Client: The target is a response regulator from Bacteria. Every effect discussed here is judged from a structure prediction model's score of the interface, so structures and outcomes alike are computed, not measured.

Target sequence: MTTATSGDRTLHILLIEDDEVDVMNVRRAFQKNHIANPLYVATNGLEGLEMLRNGAVPEGRRLVLLDLNLPKMNGIEFLRVLRADPELRTVSVVVLTTSADERDKIDAYNLNVAGYLLKPVTFINFVEVMATLNKYWTLVEMP

Starting binder, a nanobody, numbered sequentially along the chain: QVQLQESGGGLVQPGGSLRLSCAASGTITDETSMGWYRQAPGKERELVASIGGRDKTKYAESVEGRFTISRDNVKNTLYLQMNSLKPEDTAMYYCRDYNTASWGQGTQVTVSS

This is the structural model for those sequences.
């Protein structure tokens, strides 16, 4: 099994979240558990799209952690634009939810969501979702 | 917590030049992603230029060829060199650190004919 090597194999994680506490929860989970993957933060859907298009989040292997309740461009609008863009349509998205009931409603939009994380994000639930997505090997930890 | 402080704005005649600086309280590396935004009165904030990993840059169409974004990792400073300034470049200019989601307080650029 190859380890994470160059930037073109590294999983870049974009968190789209406007709540500072929720952002800090993700940072702390990464720091405390030695997840070295680059983390980028956008506070609304428009900024998130911009960062994916302008190279702020490097091309290659990318995962979006998406909160749906965002100012300017909410998460559903973001997903629709993302899936319509020929350059971005295959980017993996994990939706951050506040309840299990939200999953069924979001699935009804048929927007190819790769997974769901119940907030608050912790290392354990993040790893569980990543394992389900067969992406655990892309988490960089330097023993 | 990264803090960002812009400077270098001012009043300039059309065709003139300005260099904006954004000092970061934290470390800037070759992998830090940052950008410059501007907001004119009555308009929404818009991207002007960005610099990502390995110094990959992107520019808004309206400024391409006239503006240059760069960073100095020793000084932990992001720059925007603005040449051939036009009245439509008049705006408050803000620095953005994409990794920390930080914004600066802004520096005013006024191009007056």
């Amino acid at each position: 099994m190859t380890t994470a090597t160059s930037g073109d194999r590294t999983l870049h994680i974009l968190l789209i979240e406007d709540d500072e506490v929720d952002v800090m929860n993700v940072r702390r989970a990464f720091q405390k558990n030695h997840i070295a993957n680059p983390l980028y933060v956008a506070t609304n859907g428009l900024e998130g799209l911009e960062m994916l298009r302008n190279g702020a989040v490097p091309e290659g292997r990318r995962l979006v952690l998406l909160d749906l309740n965002l100012p300017k461009m909410n998460g559903i609008e973001f997903l629709r634009v993302l899936r319509a863009d020929p350059e971005l349509r295959t980017v993996s998205v994990v939706v951050l939810t506040t309840s299990a009931d939200e999953r069924d409603k979001i699935d009804a939009y048929n927007l190819n969501v790769a997974g769901y994380l119940l907030k608050p994000v912790t290392f354990i639930n993040f790893v569980e979702v990543m394992a389900t997505l067969n992406k655990y090997w892309t988490l960089v930890e330097m023993p | 917590q990264v803090q960002l402080q812009e400077s270098g704005g001012g009043l300039v005649q059309p065709g003139g030049s300005l260099r904006l600086s954004c000092a970061a309280s934290g470390t800037i590396t070759d992998e830090t992603s940052m950008g410059w935004y501007r907001q004119a009165p009555g308009k929404e904030r818009e991207l002007v230029a960005s610099i990502g990993g390995r110094d990959k840059t992107k520019y808004a169409e309206s400024v391409e060829g006239r503006f240059t974004i760069s960073r100095d990792n020793v000084k932990n400073t992001l720059y925007l060199q603005m040449n051939s300034l036009k009245p439509e470049d008049t705006a408050m200019y803000y620095c953005r650190d994409y990794n920390t989601a930080s914004w600066g307080q802004g520096t005013q650029v006024t191009v007056s004919s």

Client: The first mutation is Arg96Lys, in CDR3. Claim: this mutant and the starting design bind the target about equally. True or false?

Consultant: False; the mutant is predicted to bind better, so Lys96 is carried forward. Arg96 forms a salt bridge with the target's Glu47, and Lys96 keeps it. Both side chains are positively charged, which suits an acidic partner, but the contacts don't explain the gain.

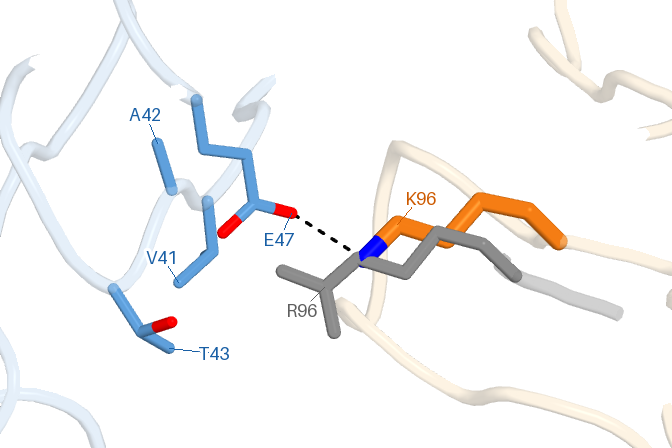
Arg96Lys, with the old side chain in gray, the new one in orange and the target's Val41, Ala42, Thr43 and Glu47 in blue. Here and below, any dashes link polar atoms that lie close in one sampled model; only those that persist from model to model count as bonds in the text.

Client: Next, three mutations together: Ile28Leu in the first framework stretch, just ahead of CDR1, with Gly53Thr and Lys58Arg in CDR2. True or false: they strengthen binding to the target.

Consultant: False; binding is predicted to get weaker, and the best design so far stands. There, Ile28 has no steady contact, Gly53 only grazes the target's Pro58, and Lys58 bonds to the backbone of Arg53 and packs against Asn54. The mutant's pose is too uncertain to read new contacts. Arg58 keeps the positive charge, so charge loss is no explanation, and the three effects can't be separated.

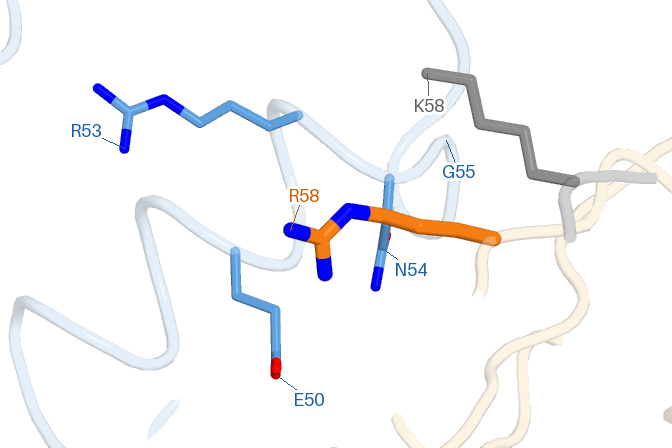
Lys58Arg, shown with the target's Glu50, Arg53, Asn54 and Gly55.

Client: Gly52Arg, also in CDR2. In which direction does it shift affinity for the target?

Consultant: Sharply downward; affinity is predicted to drop a lot, and Gly52 stays. Gly52 lies close to the target's Gly55 with hardly any contact. The model no longer places the mutant reliably. Probably a long, charged side chain is too bulky for a spot held by glycine.

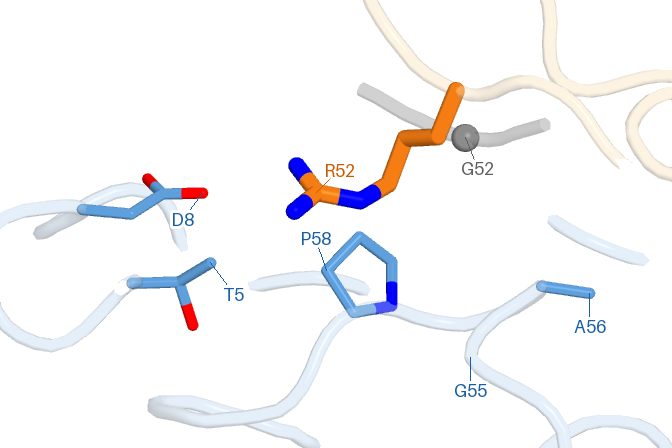
Gly52Arg, shown with the target's Thr5, Asp8, Gly55, Ala56 and Pro58.

Client: If Ser33Asp goes into CDR1, is the complex with the target more or less stable?

Consultant: Much less stable, by prediction, so Ser33 stays. Its side chain hydrogen-bonds to the backbone of the target's Ala56, and it packs against Tyr40 and Ala56. With Asp33 the binding pose becomes unreliable. The likely problem is a negative charge where a small, neutral polar group fits.

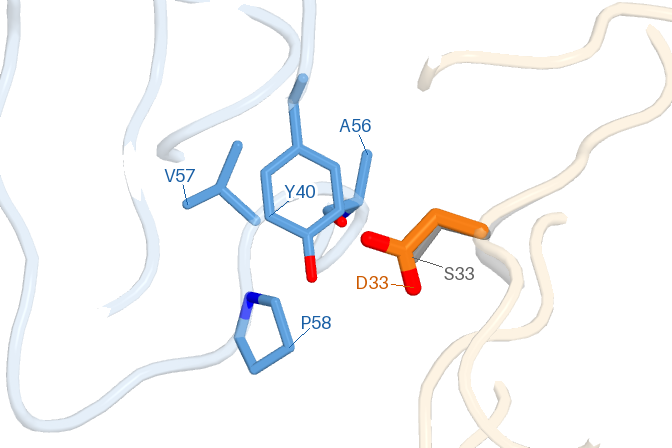
Ser33Asp, laid onto the earlier design's pose, with the target's Tyr40, Ala56, Val57 and Pro58.

Client: Gly53Pro, in CDR2. What is your best estimate: does it strengthen, weaken or preserve binding to the target?

Consultant: It strengthens binding, by this computed estimate, and Pro53 joins the best design so far. Gly53 hardly meets the target's Pro58, whereas Pro53 packs against it. The added nonpolar surface plausibly helps.

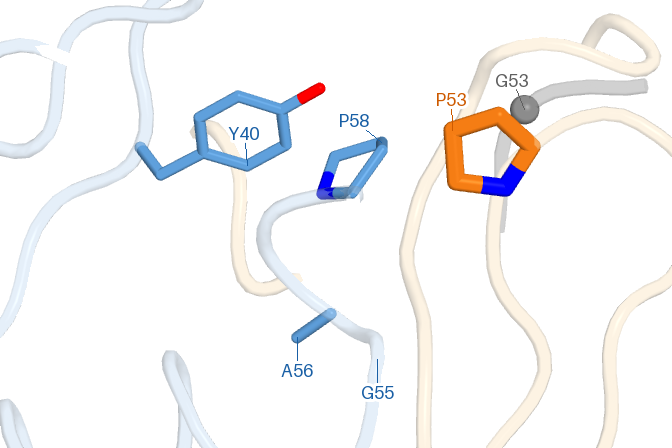
Gly53Pro, shown with the target's Tyr40, Gly55, Ala56 and Pro58.

Client: Ala101Gly, in CDR3. Claim: this mutant and the best design so far bind the target about equally. True or false?

Consultant: True, about equally, by prediction; the best design so far keeps Ala101. Ala101 packs against the target's Val41, and Gly101 leaves only a trace of that contact. The methyl group lost is small, which may be why so little changes.

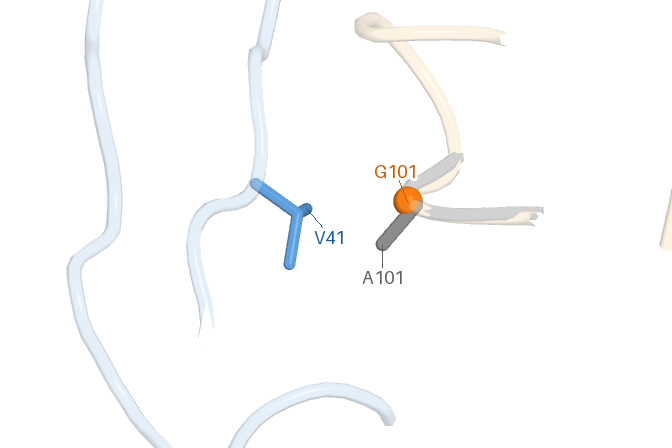
Ala101Gly, shown with the target's Val41.

Client: Tyr98Leu, in CDR3. True or false: it strengthens binding to the target.

Consultant: False; binding is predicted to get much weaker, and Tyr98 stays. Tyr98 pairs backbone to backbone with the target's Val41, packs against Met51 and Ala56, and hydrogen-bonds to Asn54. No dependable pose remains for the mutant. Leucine is nonpolar but lacks the aromatic ring and hydroxyl, a likely reason for the loss.

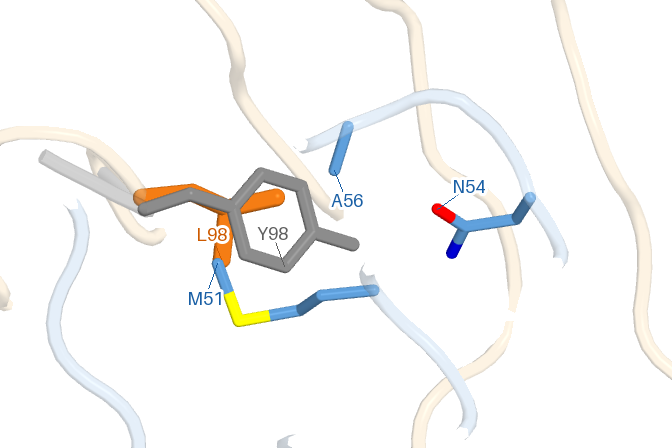
Tyr98Leu, shown with the target's Met51, Asn54 and Ala56.

Client: Pro53Gly and Ala101Lys together, in CDR2 and CDR3. In which direction do they shift affinity for the target?

Consultant: Strongly downward, by prediction, so Pro53 and Ala101 stay. They pack against the target's Pro58 and Val41 respectively, and the mutant's contacts can't be read with confidence. Gly53 merely restores an earlier design that has a clear pose, so the suspicion falls mostly on Lys101, a long, charged side chain replacing a small, nonpolar one.

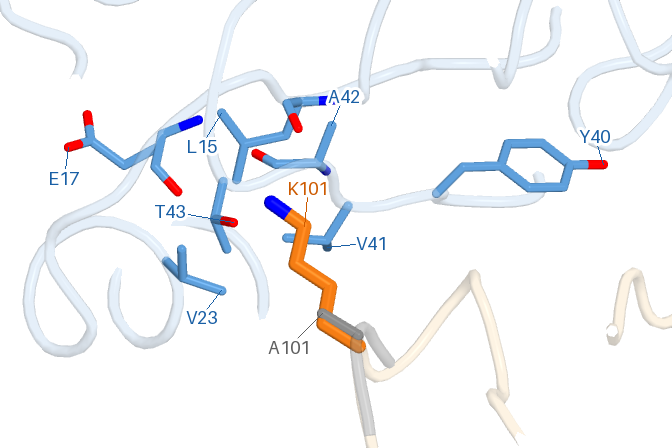
Ala101Lys, laid onto the earlier design's pose, with the target's Leu15, Glu17, Val23, Tyr40, Val41, Ala42 and Thr43.

Client: Three together: Ser33Gly in CDR1, with Lys96Asp and Ala101Gly in CDR3. Is the complex with the target more or less stable?

Consultant: Much less stable, by prediction; none is adopted. Ser33 contacts the target's Tyr40 and Ala56, Lys96 forms a salt bridge with Glu47, and Ala101 packs against Val41. The mutant has no trustworthy pose. Ala101Gly alone is nearly neutral, so the trouble probably lies in the other two. Asp96 would set a negative charge facing the target's acidic Glu47, but the shares of Gly33 and Asp96 remain unresolved.

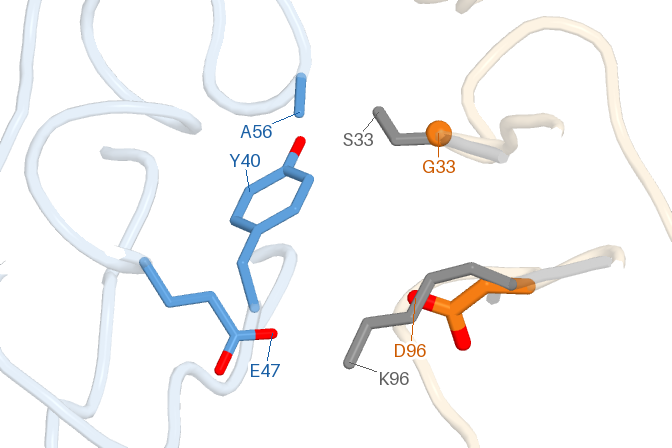
Ser33Gly and Lys96Asp, laid onto the earlier design's pose, with the target's Tyr40, Glu47 and Ala56.

Client: Ser33Gly again, now with Asn99Tyr in CDR3. What is your best estimate: do they strengthen, weaken or preserve binding to the target?

Consultant: They weaken it greatly, by this computed estimate, and the best design so far is unchanged. Asn99 is well used: its backbone bonds to the target's Arg27, its side chain bonds to the backbone of Leu39, and it packs against Tyr40. Ser33 holds Ala56's backbone. The pose is lost with both changed. Gly33 has no side chain to make Ser33's bond, and Tyr99 is much larger than asparagine; either could be responsible.

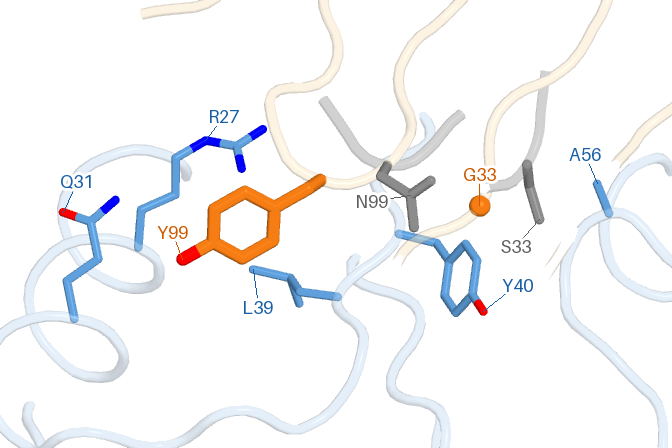
Asn99Tyr and Ser33Gly, shown with the target's Arg27, Gln31, Leu39, Tyr40 and Ala56.

Client: Ser50Asn in CDR2 with Lys96Arg in CDR3. Claim: this mutant and the best design so far bind the target about equally. True or false?

Consultant: False; the mutant is predicted to bind better, and both mutations are carried forward. Ser50 bonds to the backbone of the target's Asn54; Asn50 keeps that bond and adds one to Asn54's side chain. Arg96 keeps the salt bridge with Glu47 and gains a bond to Val41's backbone, while Tyr98 loses its bond to Asn54. The extra polar contacts may help, but the credit can't be divided.

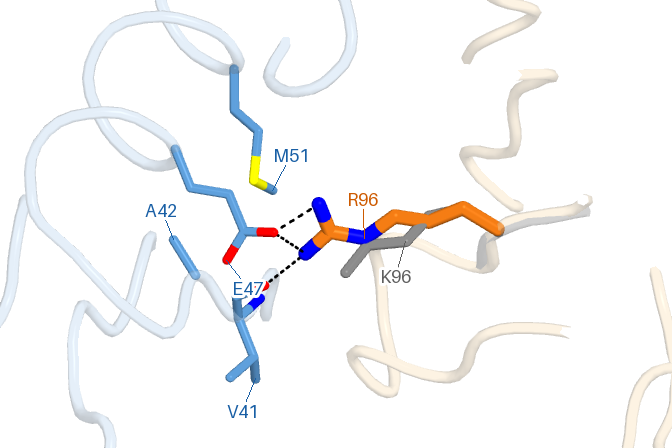
Lys96Arg, shown with the target's Val41, Ala42, Glu47 and Met51.

Client: Glu31Tyr and Met34Leu in CDR1, with Asn50Ser in CDR2. True or false: they strengthen binding to the target.

Consultant: False; binding is predicted to be essentially unchanged, so none is kept. Glu31 has no steady contact, whereas Tyr31 bonds to the target's Thr10, packs against His12 and Pro38, and uses its backbone to bond to Tyr40. Position 34 touches nothing steadily either way. Ser50 gives up the bond to Asn54's side chain, though Tyr98 regains one to Asn54. Gains and losses perhaps offset each other.

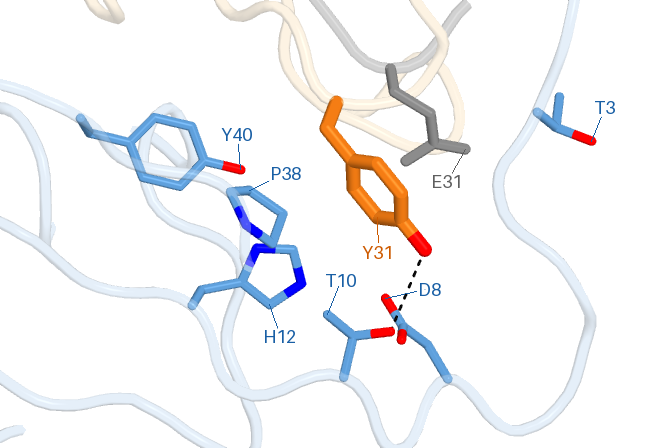
Glu31Tyr, shown with the target's Thr3, Asp8, Thr10, His12, Pro38 and Tyr40.

Client: Glu31Tyr with Arg54Gly, in CDR1 and CDR2. In which direction do they shift affinity for the target?

Consultant: Neither direction; affinity is predicted to stay about the same, and the best design so far stands. Tyr31 now packs against the target's Thr10 and Pro38, and Arg96 adds a salt bridge with Glu50. Arg54 makes no steady contact, and Gly54 only skims Thr2. The contacts don't explain why these additions bring no gain.

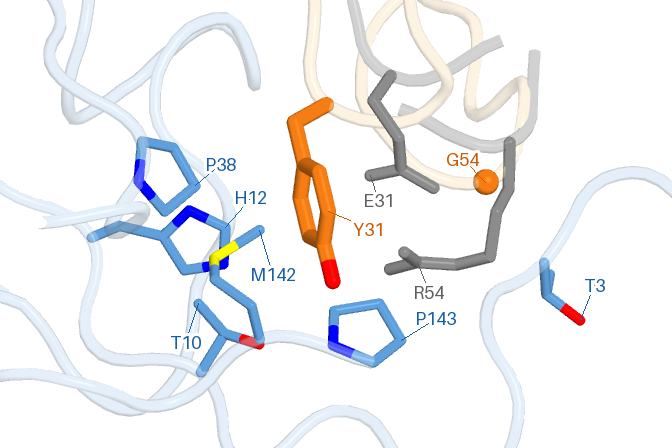
Glu31Tyr and Arg54Gly, shown with the target's Thr3, Thr10, His12, Pro38, Met142 and Pro143.

Client: Glu31Tyr and Met34Leu in CDR1, with Thr100Phe in CDR3. Is the complex with the target more or less stable?

Consultant: More stable, by prediction; all three mutations enter the best design so far. Tyr31 packs against the target's Pro38, and Leu34 still has no steady contact. Thr100 bonds to Arg27 through its backbone; Phe100 gives that up and packs its aromatic ring against Arg27. Arg96 also adds a salt bridge with Glu50. Phe100 is the new element here, so it may matter, but no mutant isolates it.

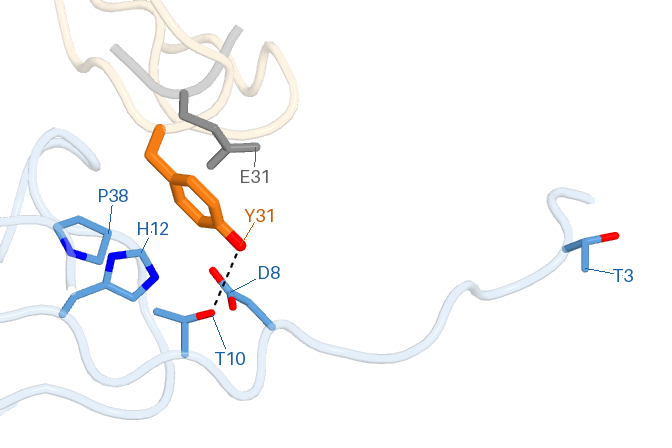
Glu31Tyr, shown with the target's Thr3, Asp8, Thr10, His12 and Pro38.

Client: Tyr31Leu in CDR1, Lys58Tyr in CDR2 and Ala101Val in CDR3. What is your best estimate: do they strengthen, weaken or preserve binding to the target?

Consultant: They weaken it greatly, by this computed estimate, and all three are dropped. Leu31 still packs against the target's Pro38, and Val101 reaches Thr43 as well as Val41. Tyr58 packs against Asn54 and Gly55 but loses Lys58's bond to Arg53's backbone. Elsewhere, Tyr37 loses its contacts with Glu50, and Arg96 swaps its Glu50 salt bridge for a bond to Val41's backbone. Those polar losses probably outweigh the added packing, though no single mutation can be blamed.

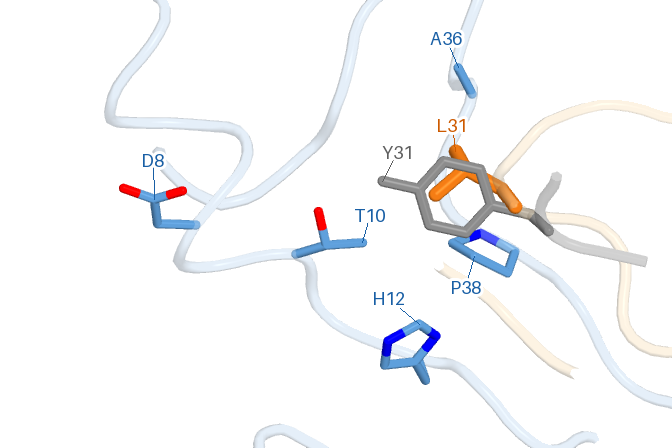
Tyr31Leu, shown with the target's Asp8, Thr10, His12, Ala36 and Pro38.

Client: Asn99Ile, in CDR3. Claim: this mutant and the best design so far bind the target about equally. True or false?

Consultant: False; the mutant is predicted to bind far worse, and Asn99 stays. Asn99 still bonds to the target's Arg27 and Leu39 and packs against Tyr40, but the mutant has no reliable pose. Isoleucine's nonpolar side chain cannot make the hydrogen bond to Leu39's backbone, a likely part of the loss.

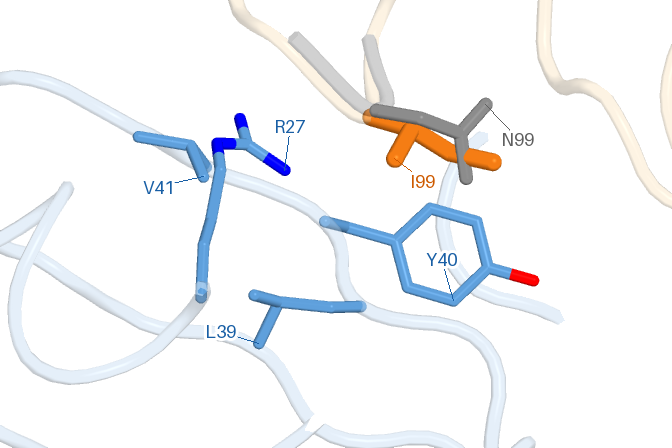
Asn99Ile, laid onto the earlier design's pose, with the target's Arg27, Leu39, Tyr40 and Val41.

Client: Which design ends up best, and how does it differ from the start?

Consultant: The mutant that brings in Tyr31, Leu34 and Phe100 is the overall best, predicted to bind far better than the start. It also carries Asn50 and Pro53, while position 96 is back to arginine.

Final binder sequence: QVQLQESGGGLVQPGGSLRLSCAASGTITDYTSLGWYRQAPGKERELVANIGPRDKTKYAESVEGRFTISRDNVKNTLYLQMNSLKPEDTAMYYCRDYNFASWGQGTQVTVSS

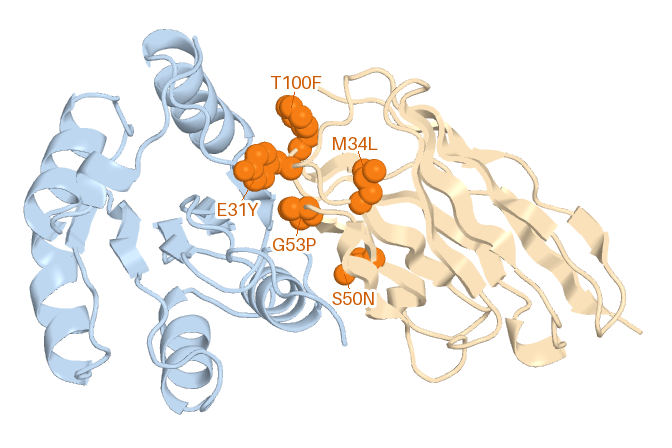
The whole final complex, with the target in pale blue, the binder in pale orange and the side chains that differ from the start as orange spheres.

Client: So what does this target want from a binder?

Consultant: The predictions favor a CDR3 centered on Tyr98 and Asn99: an aromatic residue with a hydroxyl against the target's Met51 and Ala56, then a small amide beside Leu39 and Tyr40. Position 96 needs a positive charge for Glu47, and Glu50 can join in; lysine and arginine both serve, with no clean verdict between them. Position 101 should stay small, since alanine and glycine score alike and lysine looks harmful.

In CDR2, the predictions favor keeping Gly52, placing proline at 53 against Pro58, and keeping Lys58 for Arg53's backbone, though its replacements are tested only in company. Asn50 looks useful for Asn54, but is never isolated. In CDR1, Ser33 suits Ala56's backbone, and aspartate there is best avoided. Tyr31 and Phe100 add aromatic packing on Pro38 and Arg27; Tyr31 brings no gain in two combinations without Phe100, so their value remains tentative.